The target was a bacterial DUF4911 domain-containing protein.

Target sequence: MQLFHFIIRVPKEHSSFIYFQMEACEGLGFYSTLEFIPGQSFRDIDIKGPIEFKEETLDLLNGLKKSTKLEFLKDEVIIDS

Starting antibody Fv, with VH and VL each numbered sequentially: VH: QVQLVQSGAEVKKPGSSVKVSCKASGGTFSDSLVSWVRQAPGQGLEWMGWIFPSLDLTNYAQKFQGRVIITADESSNTAYMELNSLKSEDTAVYYCAKWILEEIYIGGVKRFRLTTIWGQGTMVTVSS VL: DIVLTQTPLSLPVSLGDQASISCRSSQSFLQGKGSSSVHWYLQKPGQSPKLLIYKVSNRASGVPDRFSGSGSGTDFTLKISRVEAEDLGVYFCSQWYLFLRITFGAGTKLELK

A model of the two together, with the target as the first chain:
């Protein structure tokens, strides 16, 4: 099964906004916050989902760039065995 | 226990404006989304828009774009909805609703669940 | 825009009846590629709406098991296996879309015959 895999970086105070958006669009994929150092100003968010939802997920995330500083750190396709 | 308390009923003339307040008690608006929904008498629910206060970010339903202004004051835990150029068809009960990300655990894994808390509603009557 | 169509708009029942309420979306989530999230609210007379069913079939806290939700694609159903007096009111379906845009159905009034 092919999965899209993004890692995005956002300011720490905006991570909950990303969570609200992902929860509202529940069919797209799973997300989790990656490990961070206390006091770190940003959060890295790991997002994975079925490859057929890659374009819709990109549309959402690119749309959110209008509202928060959102940087892609990783954009790959992985195999879930 | 978080409660949302809205301002009292208002009677307005056509062409005027109304500003309804929604105060959170027992919680804060930090990292919260506050939505406004109205209900005309005998009618269904109509989403007007939301604000995410920590970003000062709003999203309005197309029908209300240009007439509605949603704001928040984090220091007083109060959100506001202002509707301008009132018409008789704007007669409705106006509700605020706070969206909450609730932590839950499924098999030891942390997940989030969206849930909402509603204010009691504010009746706005627009008549000449 | 997404339109949610509820049927019936009025549902007269006797206490103890089974009730069934339909909600149809004008389009599927992601053009049929993903699951749809339909939520159900109950508004009792004189009260604010309250969440009843979350994500198609999950009952909210404190909701009795006589309430059940089902459906997929564009067609969703709320069933009450045995109507009680406290179940009377207006039922709304809702969908939450990209960027947290929200829609509601017109409502179904569950009332005594």
């Amino acid at each position: 099964m092919q999965l899209f895999h993004f890692i995005i970086r956002v300011p720490k105070e905006h991570s909950s906004f990303i969570y609200f958006q992902m929860e509202a669009c529940e069919g797209l994929g799973f997300y989790s916050t990656l490990e961070f150092i206390p006091g770190q100003s940003f959060r890295d968010i790991d997002i994975k989902g079925p490859i057929e939802f890659k374009e819709e997920t990109l549309d959402l995330l690119n749309g959110l760039k209008k509202s928060t500083k959102l940087e892609f750190l990783k954009d790959e396709v992985i195999i879930d065995s | 226990q978080v409660q949302l308390v809205q301002s009292g009923a208002e009677v307005k003339k056509p062409g005027s404006s109304v500003k309804v307040s929604c105060k959170a008690s027992g919680g804060t608006f930090s990292d919260s989304l506050v939505s406004w929904v109205r209900q005309a008498p005998g009618q269904g629910l109509e989403w007007m828009g939301w604000i995410f206060p920590s970003l000062d970010l709003t999203n309005y339903a197309q029908k209300f774009q240009g007439r509605v202004i949603i704001t928040a004051d984090e220091s007083s835990n109060t959100a506001y909805m202002e509707l301008n150029s009132l018409k008789s068809e704007d007669t409705a009960v106006y509700y605020c609703a706070k969206w909450i990300l609730e932590e839950i655990y499924i098999g030891g894994v942390k997940r989030f669940r969206l849930t909402t808390i509603w204010g009691q509603g504010t009746m706005v009557t627009v008549s000449s | 825009d997404i339109v949610l169509t509820q049927t019936p708009l009025s549902l007269p029942v006797s206490l103890g009846d089974q009730a069934s309420i339909s909600c149809r979306s004008s389009q599927s989530f992601l053009q049929g590629k993903g699951s749809s999230s339909v939520h159900w609210y109950l508004q009792k007379p004189g009260q604010s709406p309250k969440l009843l069913i979350y994500k198609v079939s999950n009952r909210a806290s404190g909701v009795p098991d006589r309430f059940s939700g089902s459906g997929s694609g564009t067609d969703f159903t709320l069933k009450i296996s045995r109507v009680e007096a406290e179940d009377l009111g207006v039922y709304f379906c809702s969908q939450w879309y990209l960027f947290l845009r929200i829609t509601f159905g017109a409502g179904t009034k569950l009332e005594l015959k």

All structures and effects of mutations were computed predictions, and none was measured in an experiment.

## Variant 1

The VH L101Y/VL L98V variant was predicted to bind the target about as well as the starting design, which remained the reference. VH L101 had rested against target Y19 and F20; the tyrosine kept F20 but traded Y19 for E23. The shorter valine at VL 98 held on to target C25 and lost L60, while VL L30 reached target G27. These gains and losses may have offset one another.

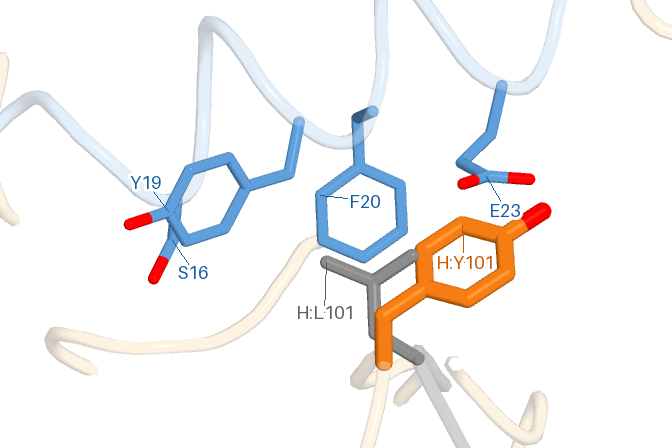
VH L101Y, with the old side chain in gray, the new one in orange, and target S16, Y19, F20 and E23 in blue. In every panel, a dashed line is a polar contact in that particular model; the text follows the consensus of the predictions, so the two can differ.

## Variant 2

With VH L55I/VL Y97S, the design ranked above the reference in predicted binding. The branched isoleucine kept the leucine's contacts with target H14 and F17 and added E13. VL Y97 had only grazed target A24, and the serine made no lasting contact. Elsewhere, VH D31 gained a hydrogen bond to target S16, VH L101 reached target E23, and VL L30 met target G27. The benefit may have been partly indirect, and neither mutation could be credited alone. Both were carried forward.

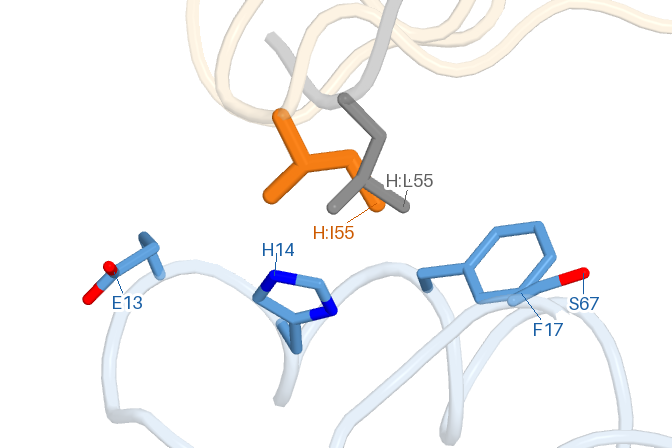
VH L55I beside target E13, H14, F17 and S67.

## Variant 3

With VH W99Y/F112R in place, the design was predicted to outbind the reference. Tyrosine at VH 99 lay against target F20, as the larger tryptophan had. Arginine at VH 112 preserved the phenylalanine's contacts with target Y19, E23 and Y31 and added a hydrogen bond to Y31. A long side chain with a polar, positive tip plausibly suited this patch of tyrosines and glutamate. Among other shifts, VL K55 gained a salt bridge to target E26, and VL S37 lost its hydrogen bond to the target E23 backbone. This variant became the reference.

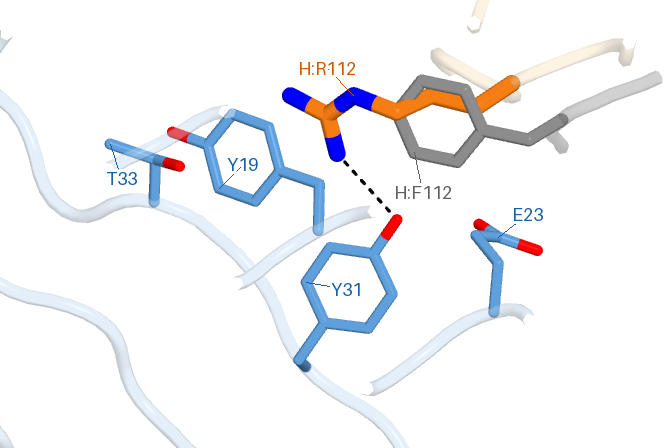
VH F112R with target Y19, E23, Y31 and T33.

## Variant 4

The VH L114I/VL S35F variant was modelled to be about as good a binder as the reference and was not kept. VH L114 had only skimmed target F20, whereas isoleucine settled against F20 and E23. VL S35 had brushed target A24, E26 and G27, and the phenylalanine found no steady partner. VL W96 gained contact with target A24 as VL F29 and S37 lost it, suggesting that packing was mostly redistributed.

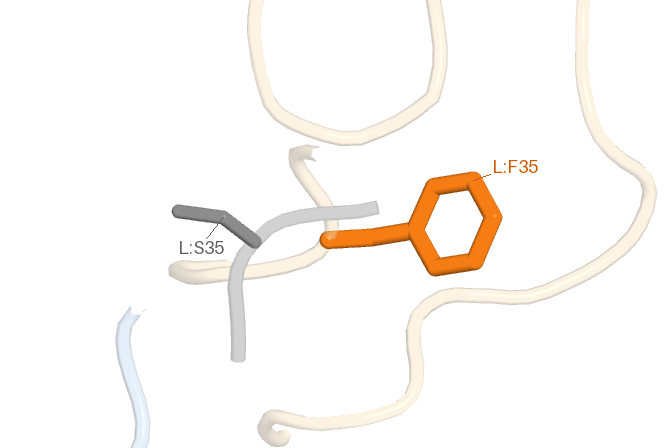
VL S35F, with the old binder laid onto the new pose and no target residue near enough to draw.

## Variant 5

With VH S54R/L114K, predicted binding fell below that of the reference, and the pair was dropped. Arginine at VH 54 made fuller contact with target E13 than serine had, but formed no salt bridge. Lysine at VH 114 gave up the leucine's faint contact with target F20. VH Y99 also lost target F20, and VL S37 lost target A24, so looser packing along this helix may explain the decline.

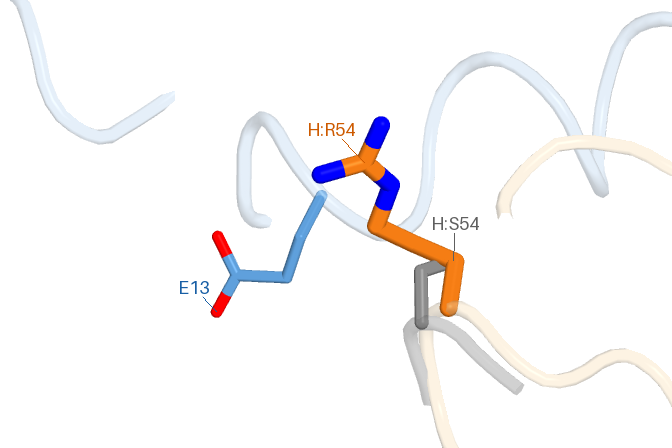
VH S54R next to target E13.

## Variant 6

Carrying VH S54A/L101R, the binder was expected to underperform the reference, which was retained. Arginine kept the leucine's contacts with target Y19, F20 and E23, adding a salt bridge to E23 and a hydrogen bond to Y31. VH R112 also paired with target E23. However, alanine lost the serine's light touch on target E13, VH D31 lost its hydrogen bond and packing with target S16, and VH Y99 left target F20. The new polar bonds apparently did not repay these losses.

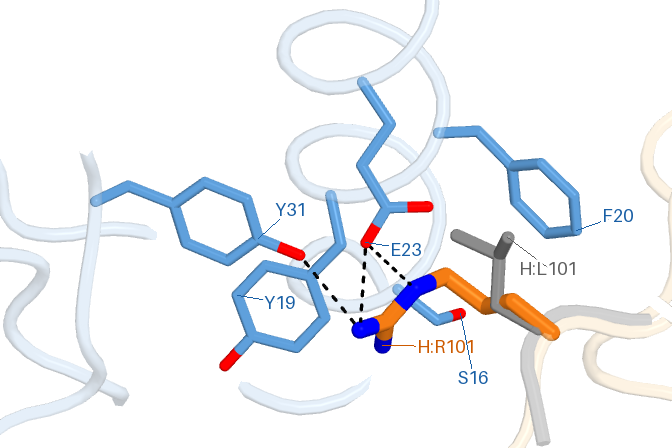
VH L101R among target S16, Y19, F20, E23 and Y31.

## Variant 7

The VH R112K/VL G34S variant was predicted to bind about as well as the reference and was not adopted. Lysine still lay along target Y19 and E23 but lost the arginine's packing and hydrogen bond with Y31, which suggested that this bond was dispensable. VL 34 only grazed target G27, whether glycine or serine. VH W50 also lost target F17, and VL F29 lost target A24, without a clear net cost.

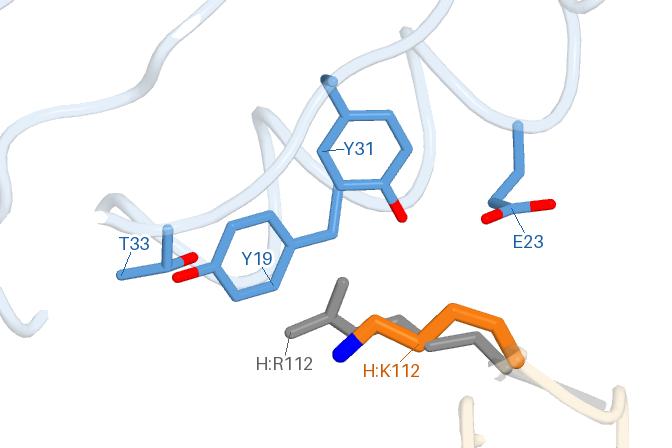
VH R112K with target Y19, E23, Y31 and T33.

## Variant 8

With VH L57K/VL W96I, the design ranked alongside the reference in computed binding, so the reference stood. Lysine gave up the leucine's contact with target F17 but stayed against S67 and hydrogen-bonded to it. Isoleucine at VL 96 lost the tryptophan's contact with target F20 and only brushed A24. VH S54 gained a hydrogen bond to the target E13 backbone. Polar gains in CDR-H2 may have balanced the lost hydrophobic packing.

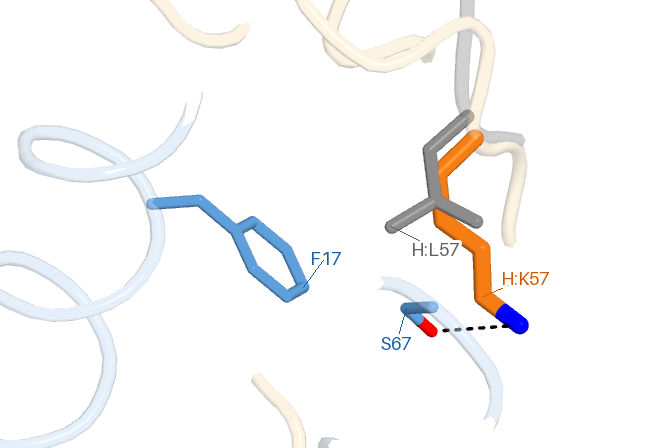
VH L57K beside target F17 and S67.

## Variant 9

With VH L101G/VL G34D in place, the design was predicted to bind less well than the reference and was set aside. Glycine removed the side chain that had spanned target Y19, F20 and E23, leaving only a trace of contact with F20. Aspartate at VL 34 remained at the fringe of target G27. VL S36 gained hydrogen bonds to target E26 and the E23 backbone, but the missing leucine probably mattered more.

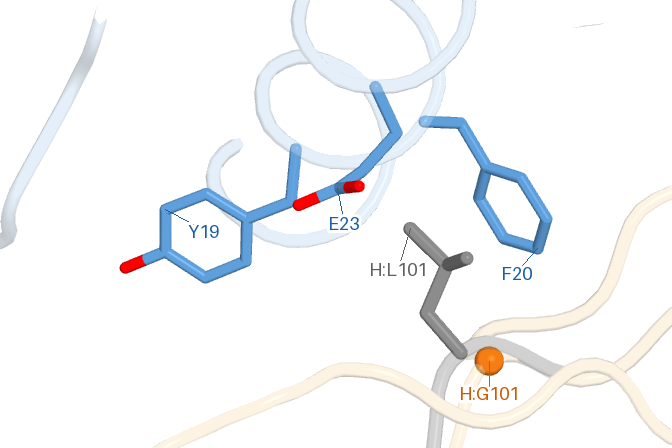
VH L101G facing target Y19, F20 and E23.

## Variant 10

The VH I55V/L57S variant was predicted to be a better binder than the reference. Valine kept target H14 and F17 and exchanged E13 for S67. Serine at VH 57 still touched target F17 and replaced the leucine's packing against S67 with a hydrogen bond. VH S54 also bonded to the target E13 backbone, so the smaller side chains may have let CDR-H2 seat more favorably. VL L30 shifted from target C25 to G27 and F53, and VL K55 lost its salt bridge to target E26. Both mutations entered the new reference.

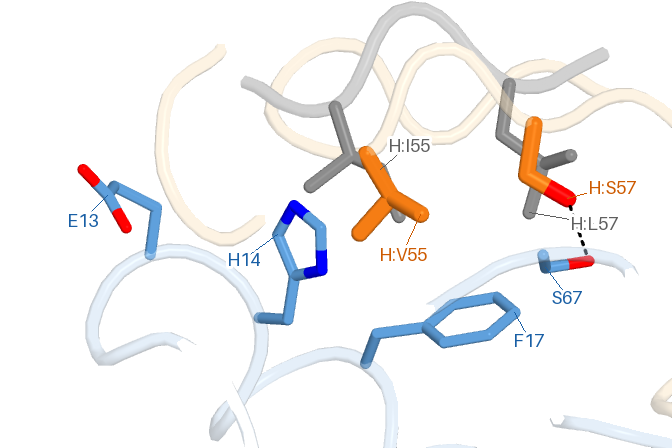
VH I55V/L57S with target E13, H14, F17 and S67.

## Variant 11

With VL G32S/W96Y, the design ranked below the reference in predicted binding and was discarded. VL 32 had no lasting target contact before or after. VL W96 had bridged target F20 and A24, but the smaller tyrosine ring reached only A24. VL S37 also lost target A24 and its hydrogen bond to the E23 backbone. The contacts pointed to VL 96 as the likelier cause.

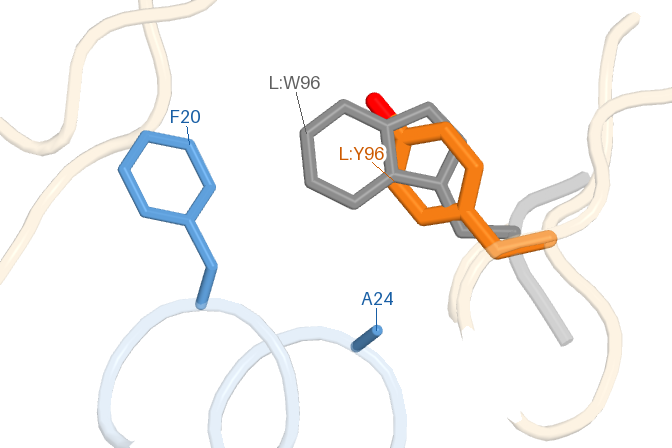
VL W96Y against target F20 and A24.

## Variant 12

With VL L30F/S35I, the binder was expected to roughly match the reference, and neither mutation was kept. Phenylalanine retained the leucine's contacts with target L28 and F53, gained C25, and lost G27 and E56. Isoleucine at VL 35 pressed more closely on target E26 than serine had. Neighboring VL F29 lost target C25, so the added bulk seemed mainly to reshuffle contacts within CDR-L1.

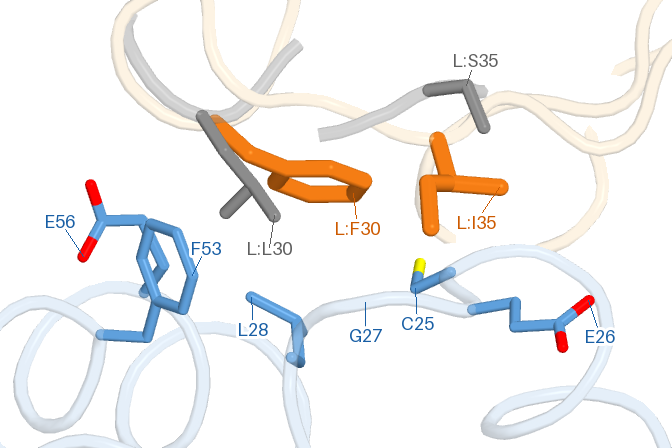
VL L30F/S35I with target C25, E26, G27, L28, F53 and E56.

## Variant 13

The VH L114I/VL W96Y variant was computed to bind about as well as the reference, which stayed in place. Tyrosine again kept target A24 and lost F20, and VL S37 again lost its backbone hydrogen bond. VH L33 and Y99 also came away from target F20. However, isoleucine at VH 114 engaged target F20 and E23, where leucine had made no steady contact, and this may have compensated.

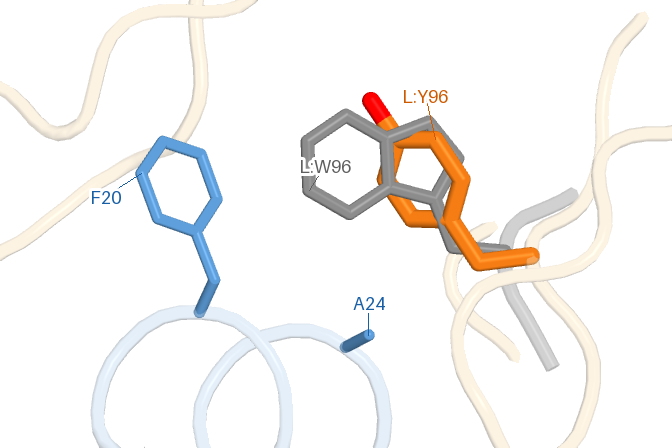
VL W96Y near target F20 and A24.

## Variant 14

With VL S35L/W96Y, predicted binding ranked below that of the reference, and the pair was rejected. VL S35 had skimmed target E26, and leucine merely skimmed E26 and G27. Tyrosine at VL 96 held target A24 but lost F20, which VH Y99 also lost. VL S37 released target A24 and the E23 backbone. Unlike in variant 13, no new contact with target F20 made up the difference.

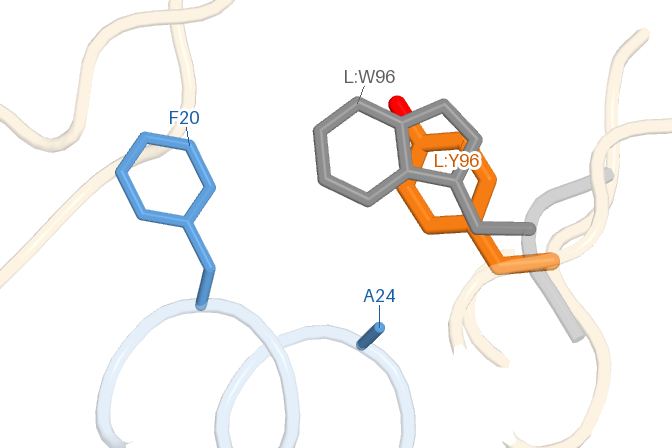
VL W96Y alongside target F20 and A24.

## Variant 15

With VH S32N/VL S35L in place, the design appeared to match the reference in modelled binding and was not carried forward. Both positions stayed peripheral: asparagine grazed target F20 as serine had, and leucine lightly touched target E26 and G27. VH D31 lost its hydrogen bond to target S16 without an evident penalty. The tolerance of VL S35L here suggested that VL W96Y had driven the decline in variant 14.

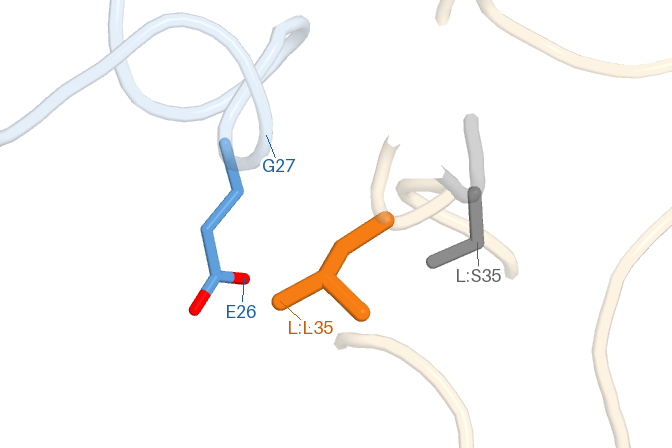
VL S35L beside target E26 and G27.

## Variant 16

The VL S35L/F99N variant was predicted to be a worse binder than the reference and was dropped. VL F99 had covered target L60, G63 and L64, a nonpolar helical surface where the glycine plausibly leaves room for a ring. The small, polar asparagine only brushed target Q21 and L60. VL L98 also lost target L60, and VL L100 lost target A24. Target E26 gained closer contact with VL L35 and a salt bridge with VL K55, apparently too little to compensate.

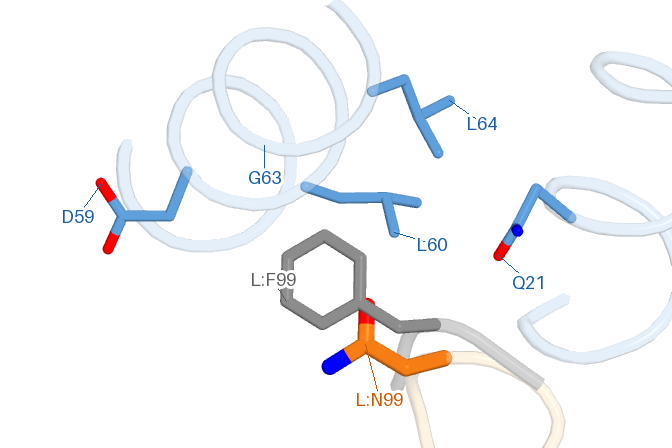
VL F99N with target Q21, D59, L60, G63 and L64.

## Variant 17

With VL W96Y/F99N, the design ranked far below the reference in predicted binding and was discarded. Tyrosine lost target F20, while asparagine abandoned target L60, G63 and L64 for a faint contact with Q21. VH W50 lost target F17, and VL S37 lost its hold on target E23 and A24. Weakening separate hydrophobic anchors of CDR-L3 at once probably accounted for the size of the drop.

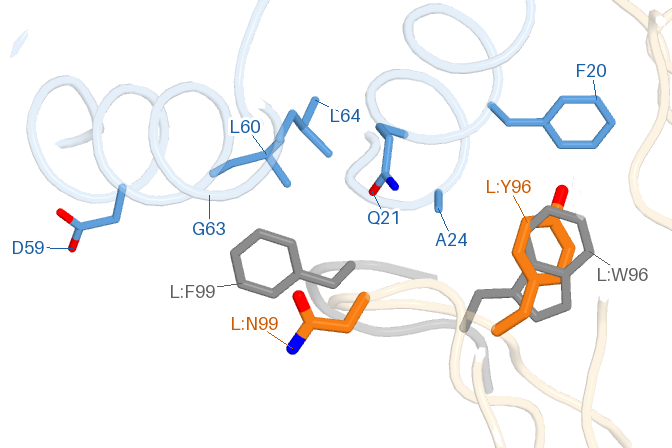
VL W96Y/F99N with target F20, Q21, A24, L60, G63 and L64.

## Variant 18

With VH V55E/VL S37H in place, the binder was predicted to fall far short of the reference, which was retained. Glutamate kept the valine's contacts with target H14 and F17 but lost S67, and VH S57 lost its hydrogen bond to that residue. Histidine preserved the serine's contact with target A24 and its bond to the E23 backbone, and added packing against E23. VH L101 and R112 both lost target Y19, although VH R112 and VL K55 gained salt bridges. A charge beside target F17 or crowding at VL 37 could have been responsible, but the two were not separated.

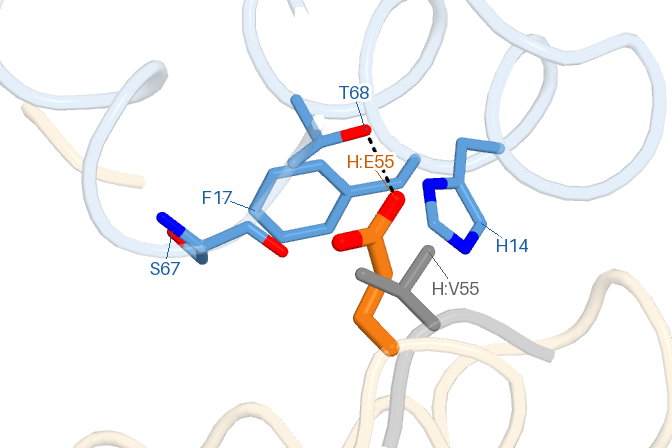
VH V55E among target H14, F17, S67 and T68.

## Final design

The best design was variant 10, which carried VH L55V/L57S/W99Y/F112R and VL Y97S and was predicted to bind far better than the start.

Final sequence: VH: QVQLVQSGAEVKKPGSSVKVSCKASGGTFSDSLVSWVRQAPGQGLEWMGWIFPSVDSTNYAQKFQGRVIITADESSNTAYMELNSLKSEDTAVYYCAKYILEEIYIGGVKRRRLTTIWGQGTMVTVSS VL: DIVLTQTPLSLPVSLGDQASISCRSSQSFLQGKGSSSVHWYLQKPGQSPKLLIYKVSNRASGVPDRFSGSGSGTDFTLKISRVEAEDLGVYFCSQWSLFLRITFGAGTKLELK

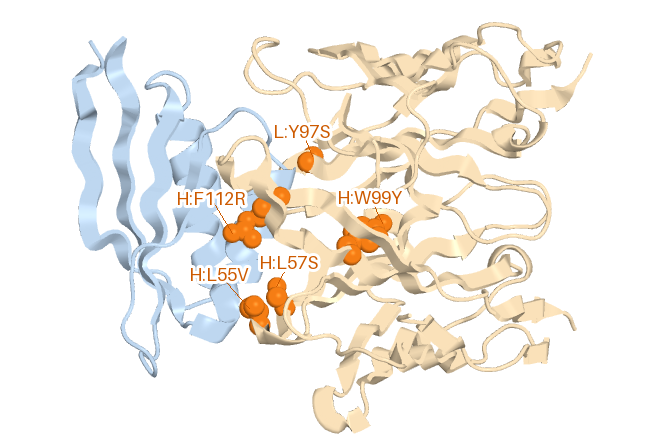
The whole final complex, with the target in pale blue, the binder in pale orange, and side chains that differ from the start as orange spheres.

## What the predictions favored

The predictions favored broad hydrophobic coverage of the target helix bearing F17, Y19, F20 and A24. VH W50 and F52 covered target F17, while VH L33, F52, Y99 and L101 joined VL W96 and L100 around target F20. VH 101 seemed to need a sizeable uncharged side chain, since leucine and tyrosine served while the glycine and arginine variants declined. Tryptophan was the safest choice at VL 96, where smaller residues broke even only alongside new contacts from another mutation. Beyond this helix, an aromatic ring at VL 99 suited target L60, G63 and L64, and either leucine or phenylalanine at VL 30 covered target L28 and F53.

Around this core, the models favored a compact nonpolar residue at VH 55, with serines at VH 54, VH 57 and VL 37 hydrogen-bonding to the target E13 backbone, S67 and the E23 backbone, respectively. Arginine or lysine fitted VH 112, and VL K55 paired with target E23. Variants with extra bulk at VL 34 or 35 brought no predicted gain.

The changes to avoid were a small polar residue at VL 99, especially together with VL W96Y, and the pairs VH V55E/VL S37H and VH S54R/L114K. In several variants, added salt bridges failed to rescue predicted binding once hydrophobic packing had been lost.